# Shaping a minibinder for an Immunity protein 35 domain

The target is an Immunity protein 35 domain-containing protein from Actinomycetes, and the sequence used here may be a single domain of it. The binding site spans several strands and nearby loops, where aromatic side chains lie among charged ones.

Target sequence: MEASYYRAQSEDGDFIDDPSEDALFMLFSDLNDAHNTFVVIRPYTDDPPWYASVTVRDGGYEVVRRDTARREHEVATETSIHRIANDLTIWLAARDRDG

The starting binder, 72 residues long: NNGRFAGFSLSERKIIRKILIAAMPPIKGMIESPKVSGEDKRELRLLYVTVSSAKRDVEKEIREAEEELANQ

A model of the two together, with the target as the first chain:
Amino acid sequence: MEASYYRAQSEDGDFIDDPSEDALFMLFSDLNDAHNTFVVIRPYTDDPPWYASVTVRDGGYEVVRRDTARREHEVATETSIHRIANDLTIWLAARDRDG
Amino acid sequence: NNGRFAGFSLSERKIIRKILIAAMPPIKGMIESPKVSGEDKRELRLLYVTVSSAKRDVEKEIREAEEELANQ
């Protein structure tokens, strides 16, 4: 291996390089509205062409997907961290393939 | 040394670490402020993580440089 492609990092400083779906689920499970309110997922580049984030909101989560190359600028509300982890794993895989 | 902060001396890296640490609370305050737009908060969260990662990197490179000096 073992160059990492991207990092998921929470507000409290926990991070996982090239996270699996289960690792994303674990990071999102630690989200709360008191002191660990967001996770950011970005590549290691200085000017990332894409990123995603998950932020605690009233009754759920705000999910951001930005990909400048694909002209994606989506902000959505979700309630299930299982669904978020699954959907973002798929979305991230498409970033890794395209570079 | 080919680290991210290789162009800085050990003492400069220690100053950079202090600056990065000092920057994190104001960024978090803006993220939490009702006066800051949601779009700006998204960019601030990205910045916060970027600063946090840089702090971790410079701490690693400080530790490595100090270990190297101790072995000379």

The binder meets the site mainly through helix 2, with some help from helix 1. Nothing here is measured in a lab: all structures and binding effects are a model's predictions. Each design is compared with the baseline, the best sequence up to that point. Mutations come in pairs, so their separate effects can only be inferred.

## Along the binder's helices

What does R42F + L46E do to helix 2? Binder Arg42 forms a salt bridge with target Glu62 and rests against Val64 and Val75, while binder Leu46 lies against target Arg42 and Tyr51. This design is far less likely to bind, by the model, and cannot be placed reliably on the target. Putting a charge where leucine meets an aromatic ring may be costly, as may losing the salt bridge.

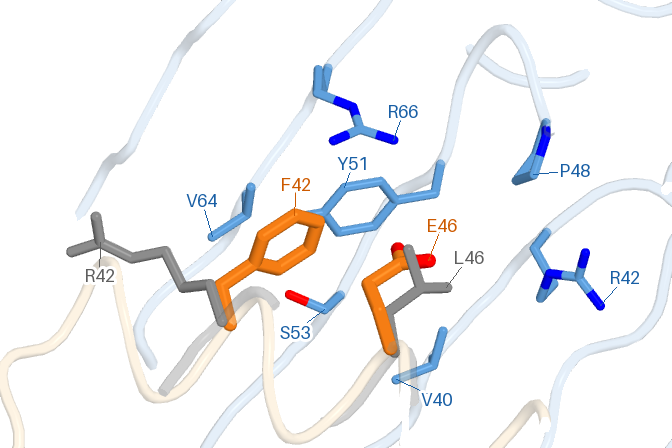
R42F + L46E laid onto the earlier design's pose, with old side chains in gray, new ones in orange and target residues, including Arg42, Tyr51 and Val64, in blue. In every panel, a dashed line is a polar contact in that particular model; only those that persist from model to model count as bonds in the text.

How do the tryptophans of R45W + R56W fare? On helix 2, Arg45 touches target Phe38 and Thr55, and Arg56 touches target Phe15 and hydrogen-bonds to the backbone of Gly13. The pair is predicted to diminish binding sharply. No dependable complex emerges, so it is only a guess that the rigid rings fit less easily than flexible arginines.

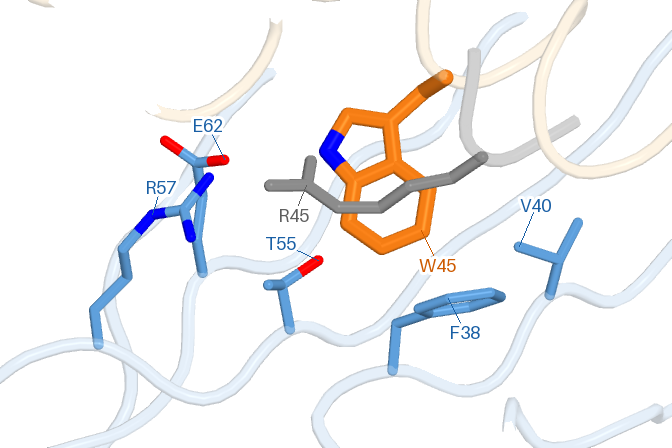
R45W near target Phe38, Thr55 and Arg57.

What about K28Y + L46G? Lys28, on helix 1, makes a salt bridge with target Glu11, and binder Leu46 sits against target Arg42 and Tyr51. Predicted binding is far worse, and the binder's position is uncertain. Glycine offers no side chain and tends to loosen helices, while tyrosine cannot keep the charge pair. Either could matter.

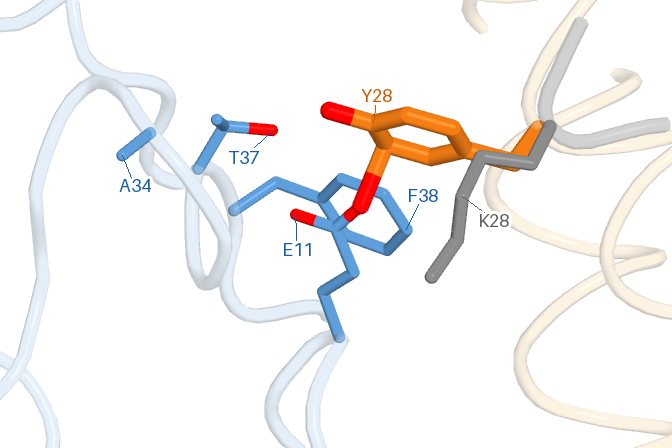
K28Y with target Glu11 and Phe38.

What happens with the shorter side chains of R42N + E43D? Binder Arg42 pairs with target Glu62, and its neighbor Glu43 with target Arg66. The design is predicted to bind better and becomes the baseline. Asn42 settles against target Tyr51 and Val64, while Asp43 keeps the Arg66 bridge and hydrogen-bonds to Tyr51. Binder Glu39 also pairs with Arg66, and Leu46 reaches target Pro48, suggesting that the helix sits more snugly.

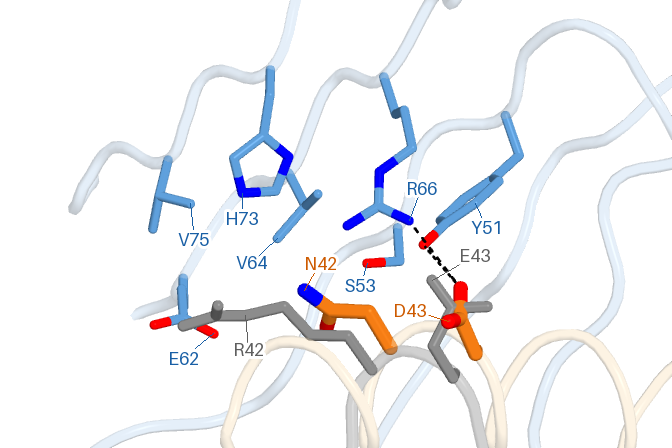
R42N + E43D among target Tyr51, Glu62, Val64 and Arg66.

How does L46K + S53T compare? Binder Leu46 now contacts target Arg42, Pro48 and Tyr51, and Ser53, further along helix 2, hydrogen-bonds to target Arg7. By the model, binding becomes much less likely, with no trustworthy arrangement of the partners. A plausible cause is that lysine replaces nonpolar contact with a positive charge beside target Arg42.

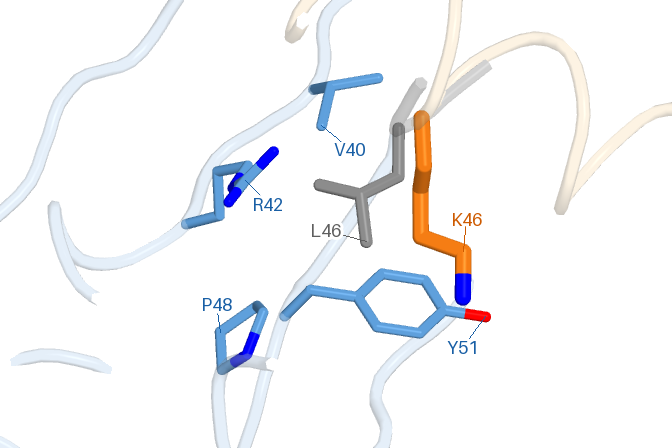
L46K beside target Arg42, Pro48 and Tyr51.

Does P25K + D43E make a difference? Pro25, on helix 1, has no lasting target contact, while binder Asp43 bonds to target Tyr51 and Arg66. Predicted binding is about the same, and the baseline stays. Lys25 makes no stable contact either, and Glu43 keeps the aspartate's interactions, so either acid seems to serve.

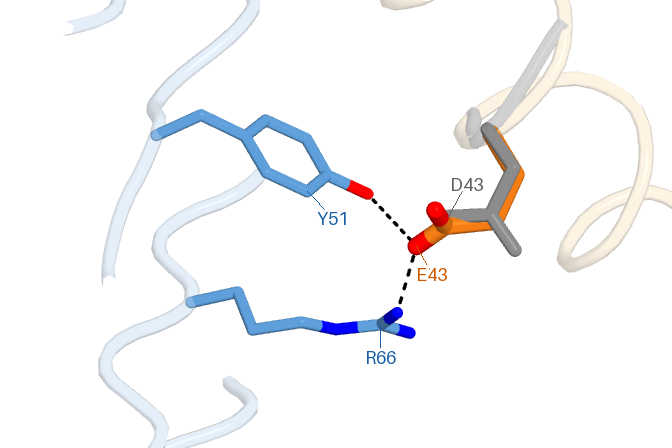
D43E with target Tyr51 and Arg66.

## Around the target's Phe38 and Arg42

What follows from I31V + S53E? Ile31, on helix 1, leans on target Phe38, and binder Ser53 hydrogen-bonds to target Arg7. The design is predicted to bind worse. Glu53 gains salt bridges with target Arg7 and Arg42 and touches Tyr44, but Val31 only grazes Phe38, and binder Leu46 loses target Pro48. The new charge pairs may not repay the lost packing.

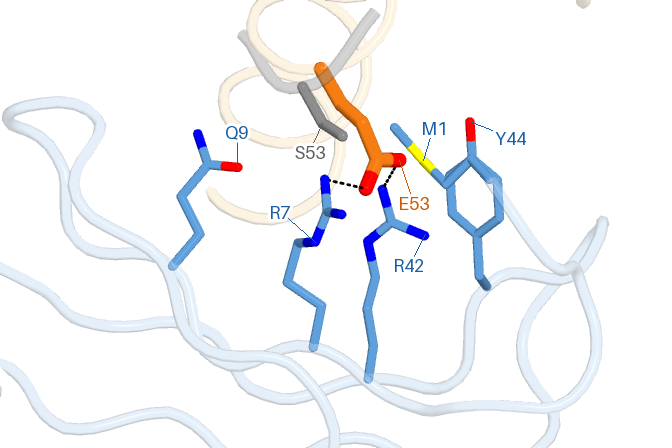
S53E near target Arg7, Arg42 and Tyr44.

And with a neutral amide, in I31V + S53Q? The same contacts are in play, binder Ile31 with target Phe38 and binder Ser53 with target Arg7. This design is also less likely to bind, by the model. Both contacts survive, and binder Thr50 adds a hydrogen bond to target Arg42, so the contacts do not explain the result. The shared I31V is a suspect, though it is never tested alone.

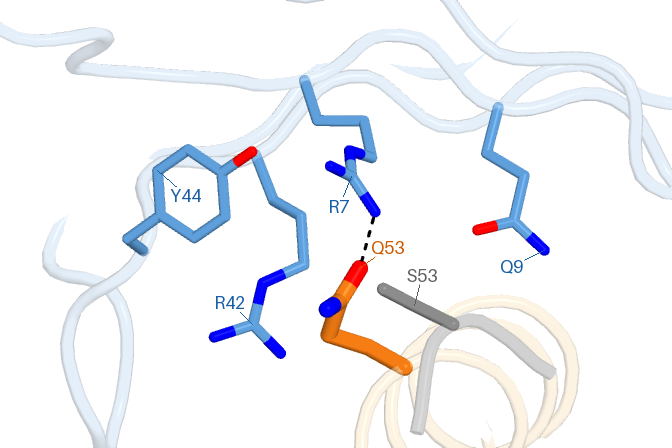
S53Q with target Arg7, Gln9, Arg42 and Tyr44.

Where does R45K + L46S lead? Binder Arg45 lies against target Phe38 and Thr55, near the like-charged Arg57, and binder Leu46 against target Arg42, Pro48 and Tyr51. The mutations are predicted to diminish binding greatly. Lys45 keeps similar neighbors, whereas Ser46 hydrogen-bonds to Arg42 but gives up Pro48 and Tyr51. That loss probably outweighs new polar links, such as a salt bridge from binder Arg56 to target Asp14.

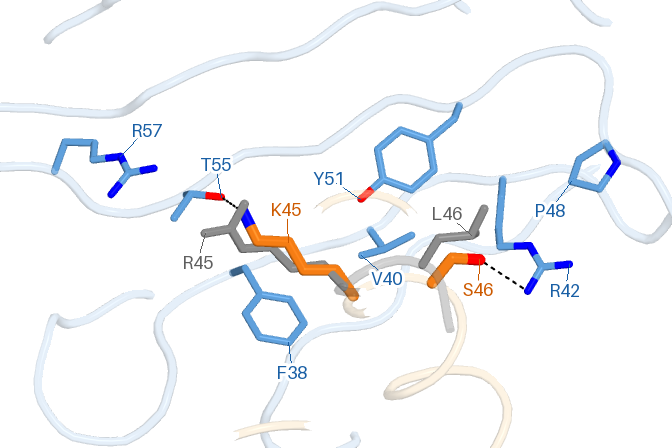
R45K + L46S facing target Phe38, Arg42, Pro48, Tyr51 and Thr55.

## From the target's Pro48 across to Phe15

What is the effect of T50I + R56E? On helix 2, Thr50 only brushes target Arg42, and Arg56 rests on target Phe15. The pair is predicted to boost binding, and both mutations are carried forward. Ile50 meets target Pro48, while Glu56 holds no steady contact. Binder Arg4 pairs with target Asp46 and binder Ser53 bonds to target Tyr44, though binder Glu39 loses its bridge to Arg66. Nonpolar contact with the proline ring is the likeliest benefit.

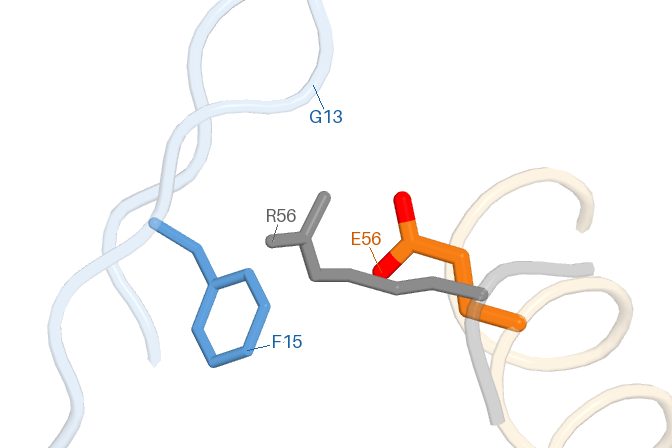
R56E beside target Gly13 and Phe15.

How does this baseline respond to D43E + E56Q? Binder Asp43 engages target Tyr51 and Arg66, and Glu56 has no regular partner. The design is more likely to bind, by the model, and takes over as the baseline. Glu43 keeps those bonds and nestles against Tyr51, Gln56 touches target Phe15 and hydrogen-bonds to the Gly13 backbone, and binder Tyr48 gains contact with target Glu11. Since D43E looks neutral alongside P25K, glutamine probably contributes more.

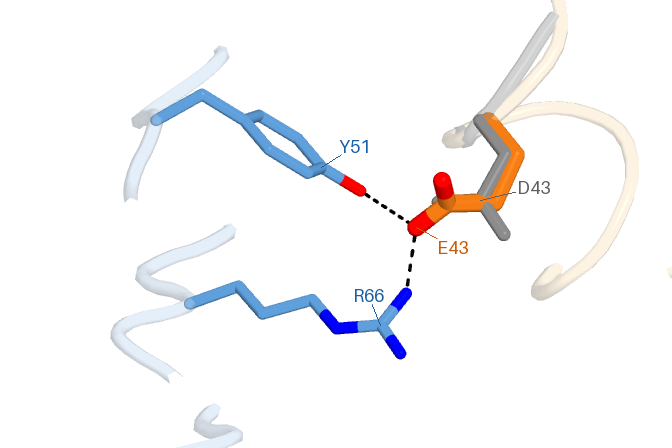
D43E next to target Tyr51 and Arg66.

What do the aromatic rings of R45F + Q56Y bring? Binder Arg45 contacts target Phe38 and Thr55, and Gln56 contacts target Gly13 and Phe15. This design is predicted to bind far worse. The rings keep the same packing partners, but the Gly13 hydrogen bond disappears, as do binder Glu43's packing against Tyr51 and binder Ser53's bond to Tyr44. Bulky rings may shift the helix, which would also fit the tryptophan result.

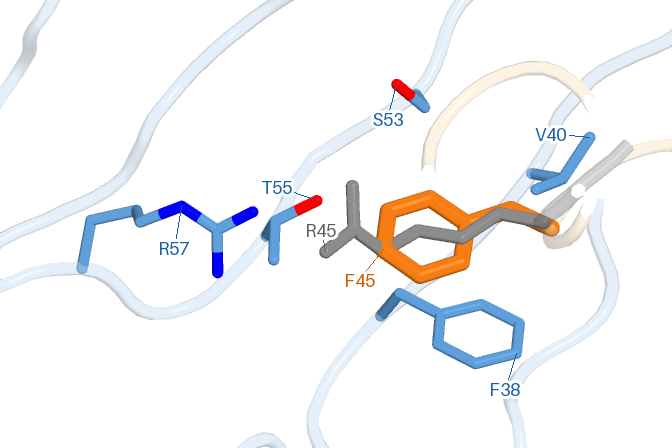
R45F near target Phe38, Val40 and Thr55.

What about Y48N + S52K, also on helix 2? Tyr48 lies against target Glu11 and Phe38, and Ser52 hydrogen-bonds to target Gln9. The model makes binding far less likely. Asn48 keeps only Phe38, and Lys52 bonds to the Glu11 backbone. Binder Ser53 switches to Gln9, and both it and binder Arg4 lose their bonds to target Tyr44. Removing a broad ring while lengthening a small residue may unsettle the whole face.

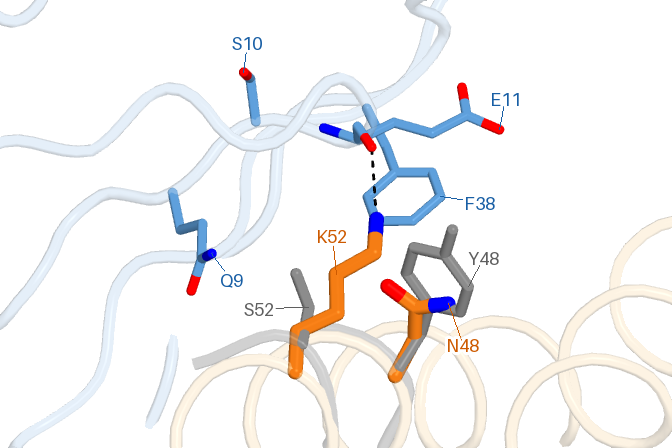
Y48N + S52K with target Gln9, Glu11 and Phe38.

## The target's His73 and the loop at Tyr44

Does K14Y + E39D alter the picture? Lys14, on helix 1, makes no consistent target contact, and Glu39, on helix 2, touches target His73. Predicted binding is essentially unchanged, so the baseline holds. Tyr14 finds no partner and Asp39 only skims His73, which suggests that this contact matters little.

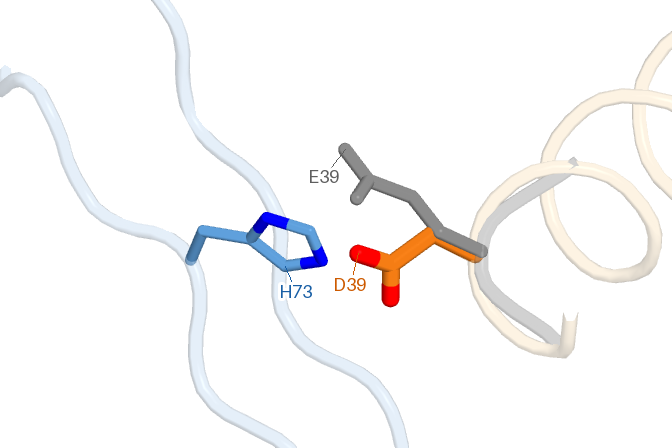
E39D beside target His73.

How does I50D + Q56M turn out? Binder Ile50 sits against target Pro48, while Gln56 bonds to target Gly13 and touches Phe15. The pair is predicted to diminish binding. Asp50 trades Pro48 for a salt bridge with target Arg42. Met56 keeps Phe15 but lacks the amide that bonds to Gly13. Either exchange could account for the decline.

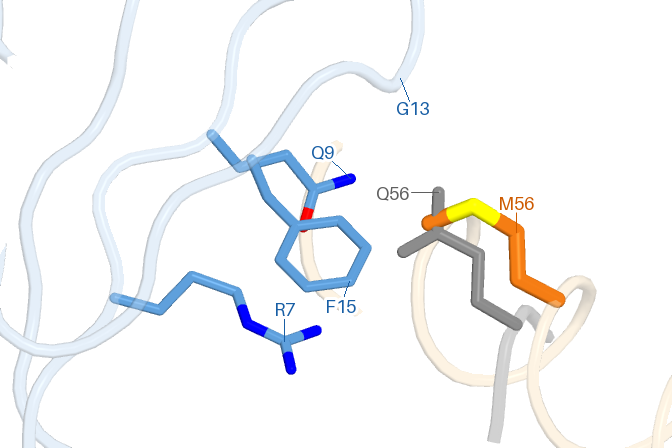
Q56M near target Gly13 and Phe15.

What if the aspartate has a different companion, in I50D + A54W? Binder Ile50 again starts against target Pro48, and Ala54, a helical turn away, just reaches target Tyr44. This design, too, is predicted to bind worse. Asp50 pairs with target Arg42, and Trp54 finds no stable contact. Together, the I50D designs suggest that the salt bridge is a poor substitute for nonpolar packing.

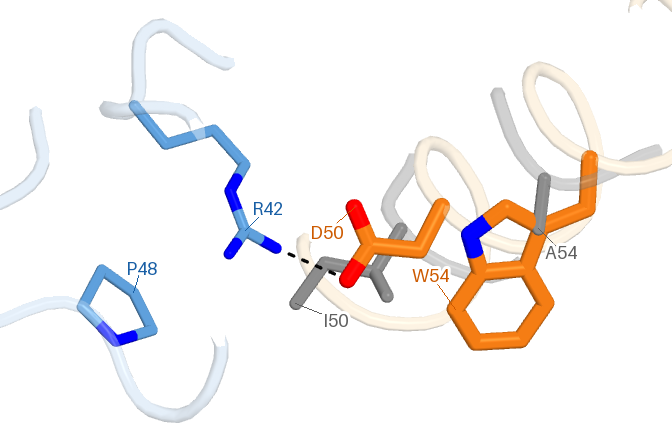
I50D + A54W with target Arg42 and Pro48.

What does E39D + N42H do near the start of helix 2? Binder Glu39 rests on target His73, while binder Asn42 makes only glancing contact with target Tyr51, Ser53, Glu62 and Val64. The design is about as likely to bind as the baseline, by the model, and is not carried forward. His42 hydrogen-bonds to target Glu62 and lies against it, Val64 and Val75, while Asp39 only brushes His73. Since E39D also looks neutral alongside K14Y, the histidine's extra contacts seem to add little.

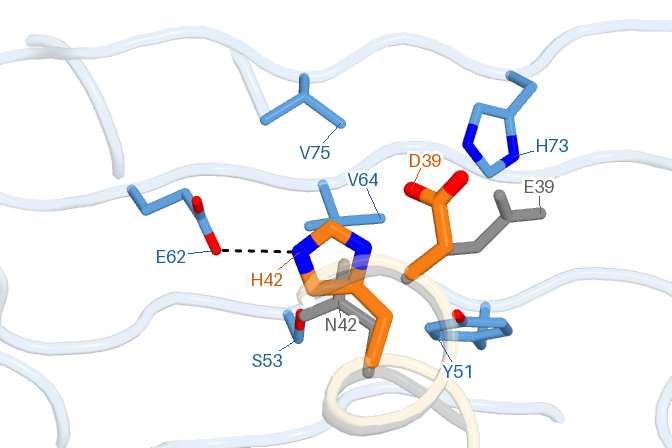
E39D + N42H among target Glu62, Val64, His73 and Val75.

What comes of R4D + D57W? Arg4, in a binder loop, and Asp57, on helix 2, both hydrogen-bond to target Tyr44. Binding is less likely, by the model. Neither replacement holds on to the target, and binder Ser53 leaves Tyr44 for target Arg7. The polar network around the tyrosine appears to be worth more than the contacts that replace it.

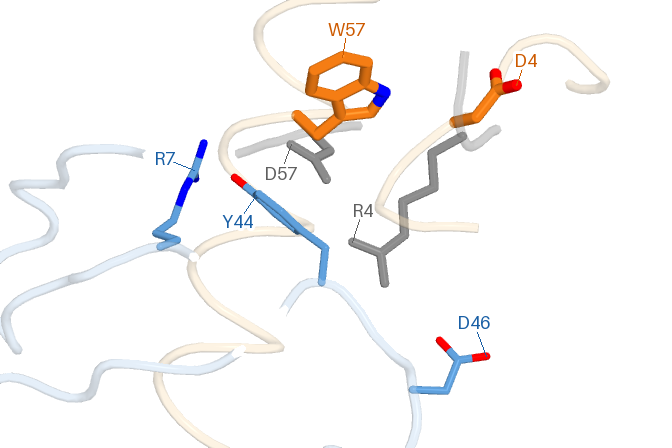
R4D + D57W around target Arg7, Tyr44 and Asp46.

How does R4I + I50G fare? Binder Arg4 bonds to target Tyr44, and Ile50 rests against target Pro48. The design is predicted to bind worse. Ile4 has no lasting contact, Gly50 scarcely reaches target Arg42, and binder Ser53 loses its Tyr44 hydrogen bond. A looser hold on this target loop is the likely reason, perhaps compounded by glycine's flexibility.

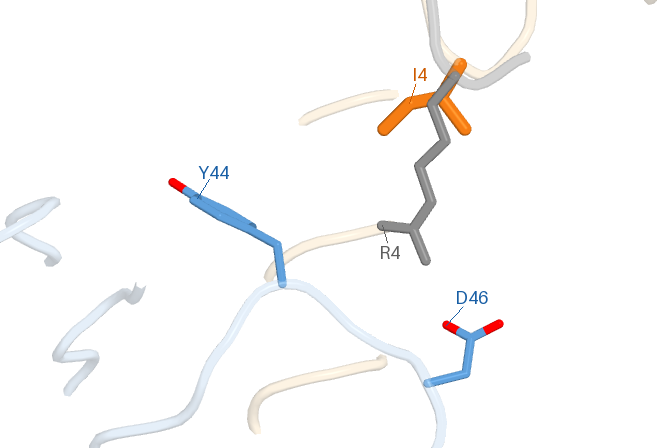
R4I near target Tyr44 and Asp46.

## The interface as a whole

The best design overall is the baseline set by D43E + E56Q. It differs from the start by R42N + T50I + R56Q, with position 43 back at glutamate, and is predicted to bind far better than the starting binder.

Its sequence: NNGRFAGFSLSERKIIRKILIAAMPPIKGMIESPKVSGEDKNELRLLYVIVSSAKQDVEKEIREAEEELANQ

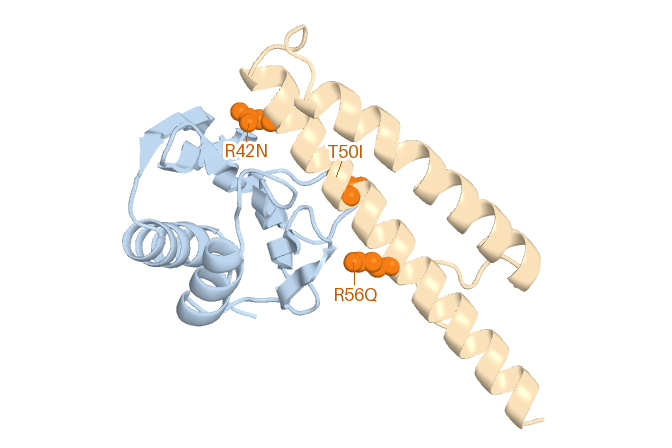
The whole final complex, with the target in pale blue, the binder in pale orange and side chains that differ from the start as orange spheres.

The predictions favor a helix with a nonpolar center: Leu46 against target Arg42, Pro48 and Tyr51, and Ile50 against Pro48. Binder Val49, never varied, lies on target Gln9 and Val40. Binder Ile31, Tyr48 and the long, flexible Arg45 cover target Phe38.

Around that center, the model prefers polar side chains. These include a compact residue such as asparagine or histidine at binder position 42, an acid at 43 for target Tyr51 and Arg66, and glutamine at 56 for target Gly13 and Phe15. Binder Ser52 bonds to target Gln9, binder Lys28 pairs with target Glu11, and binder Arg4, Ser53 and Asp57 gather around target Tyr44.

Allowing for the paired mutations, the predictions argue against charged, polar or glycine replacements for Leu46, aspartate or glycine at 50, aromatic rings at 45 and 56 together, and trimming Ile31 or Tyr48. On this surface, a new salt bridge is not expected to make up for lost nonpolar packing.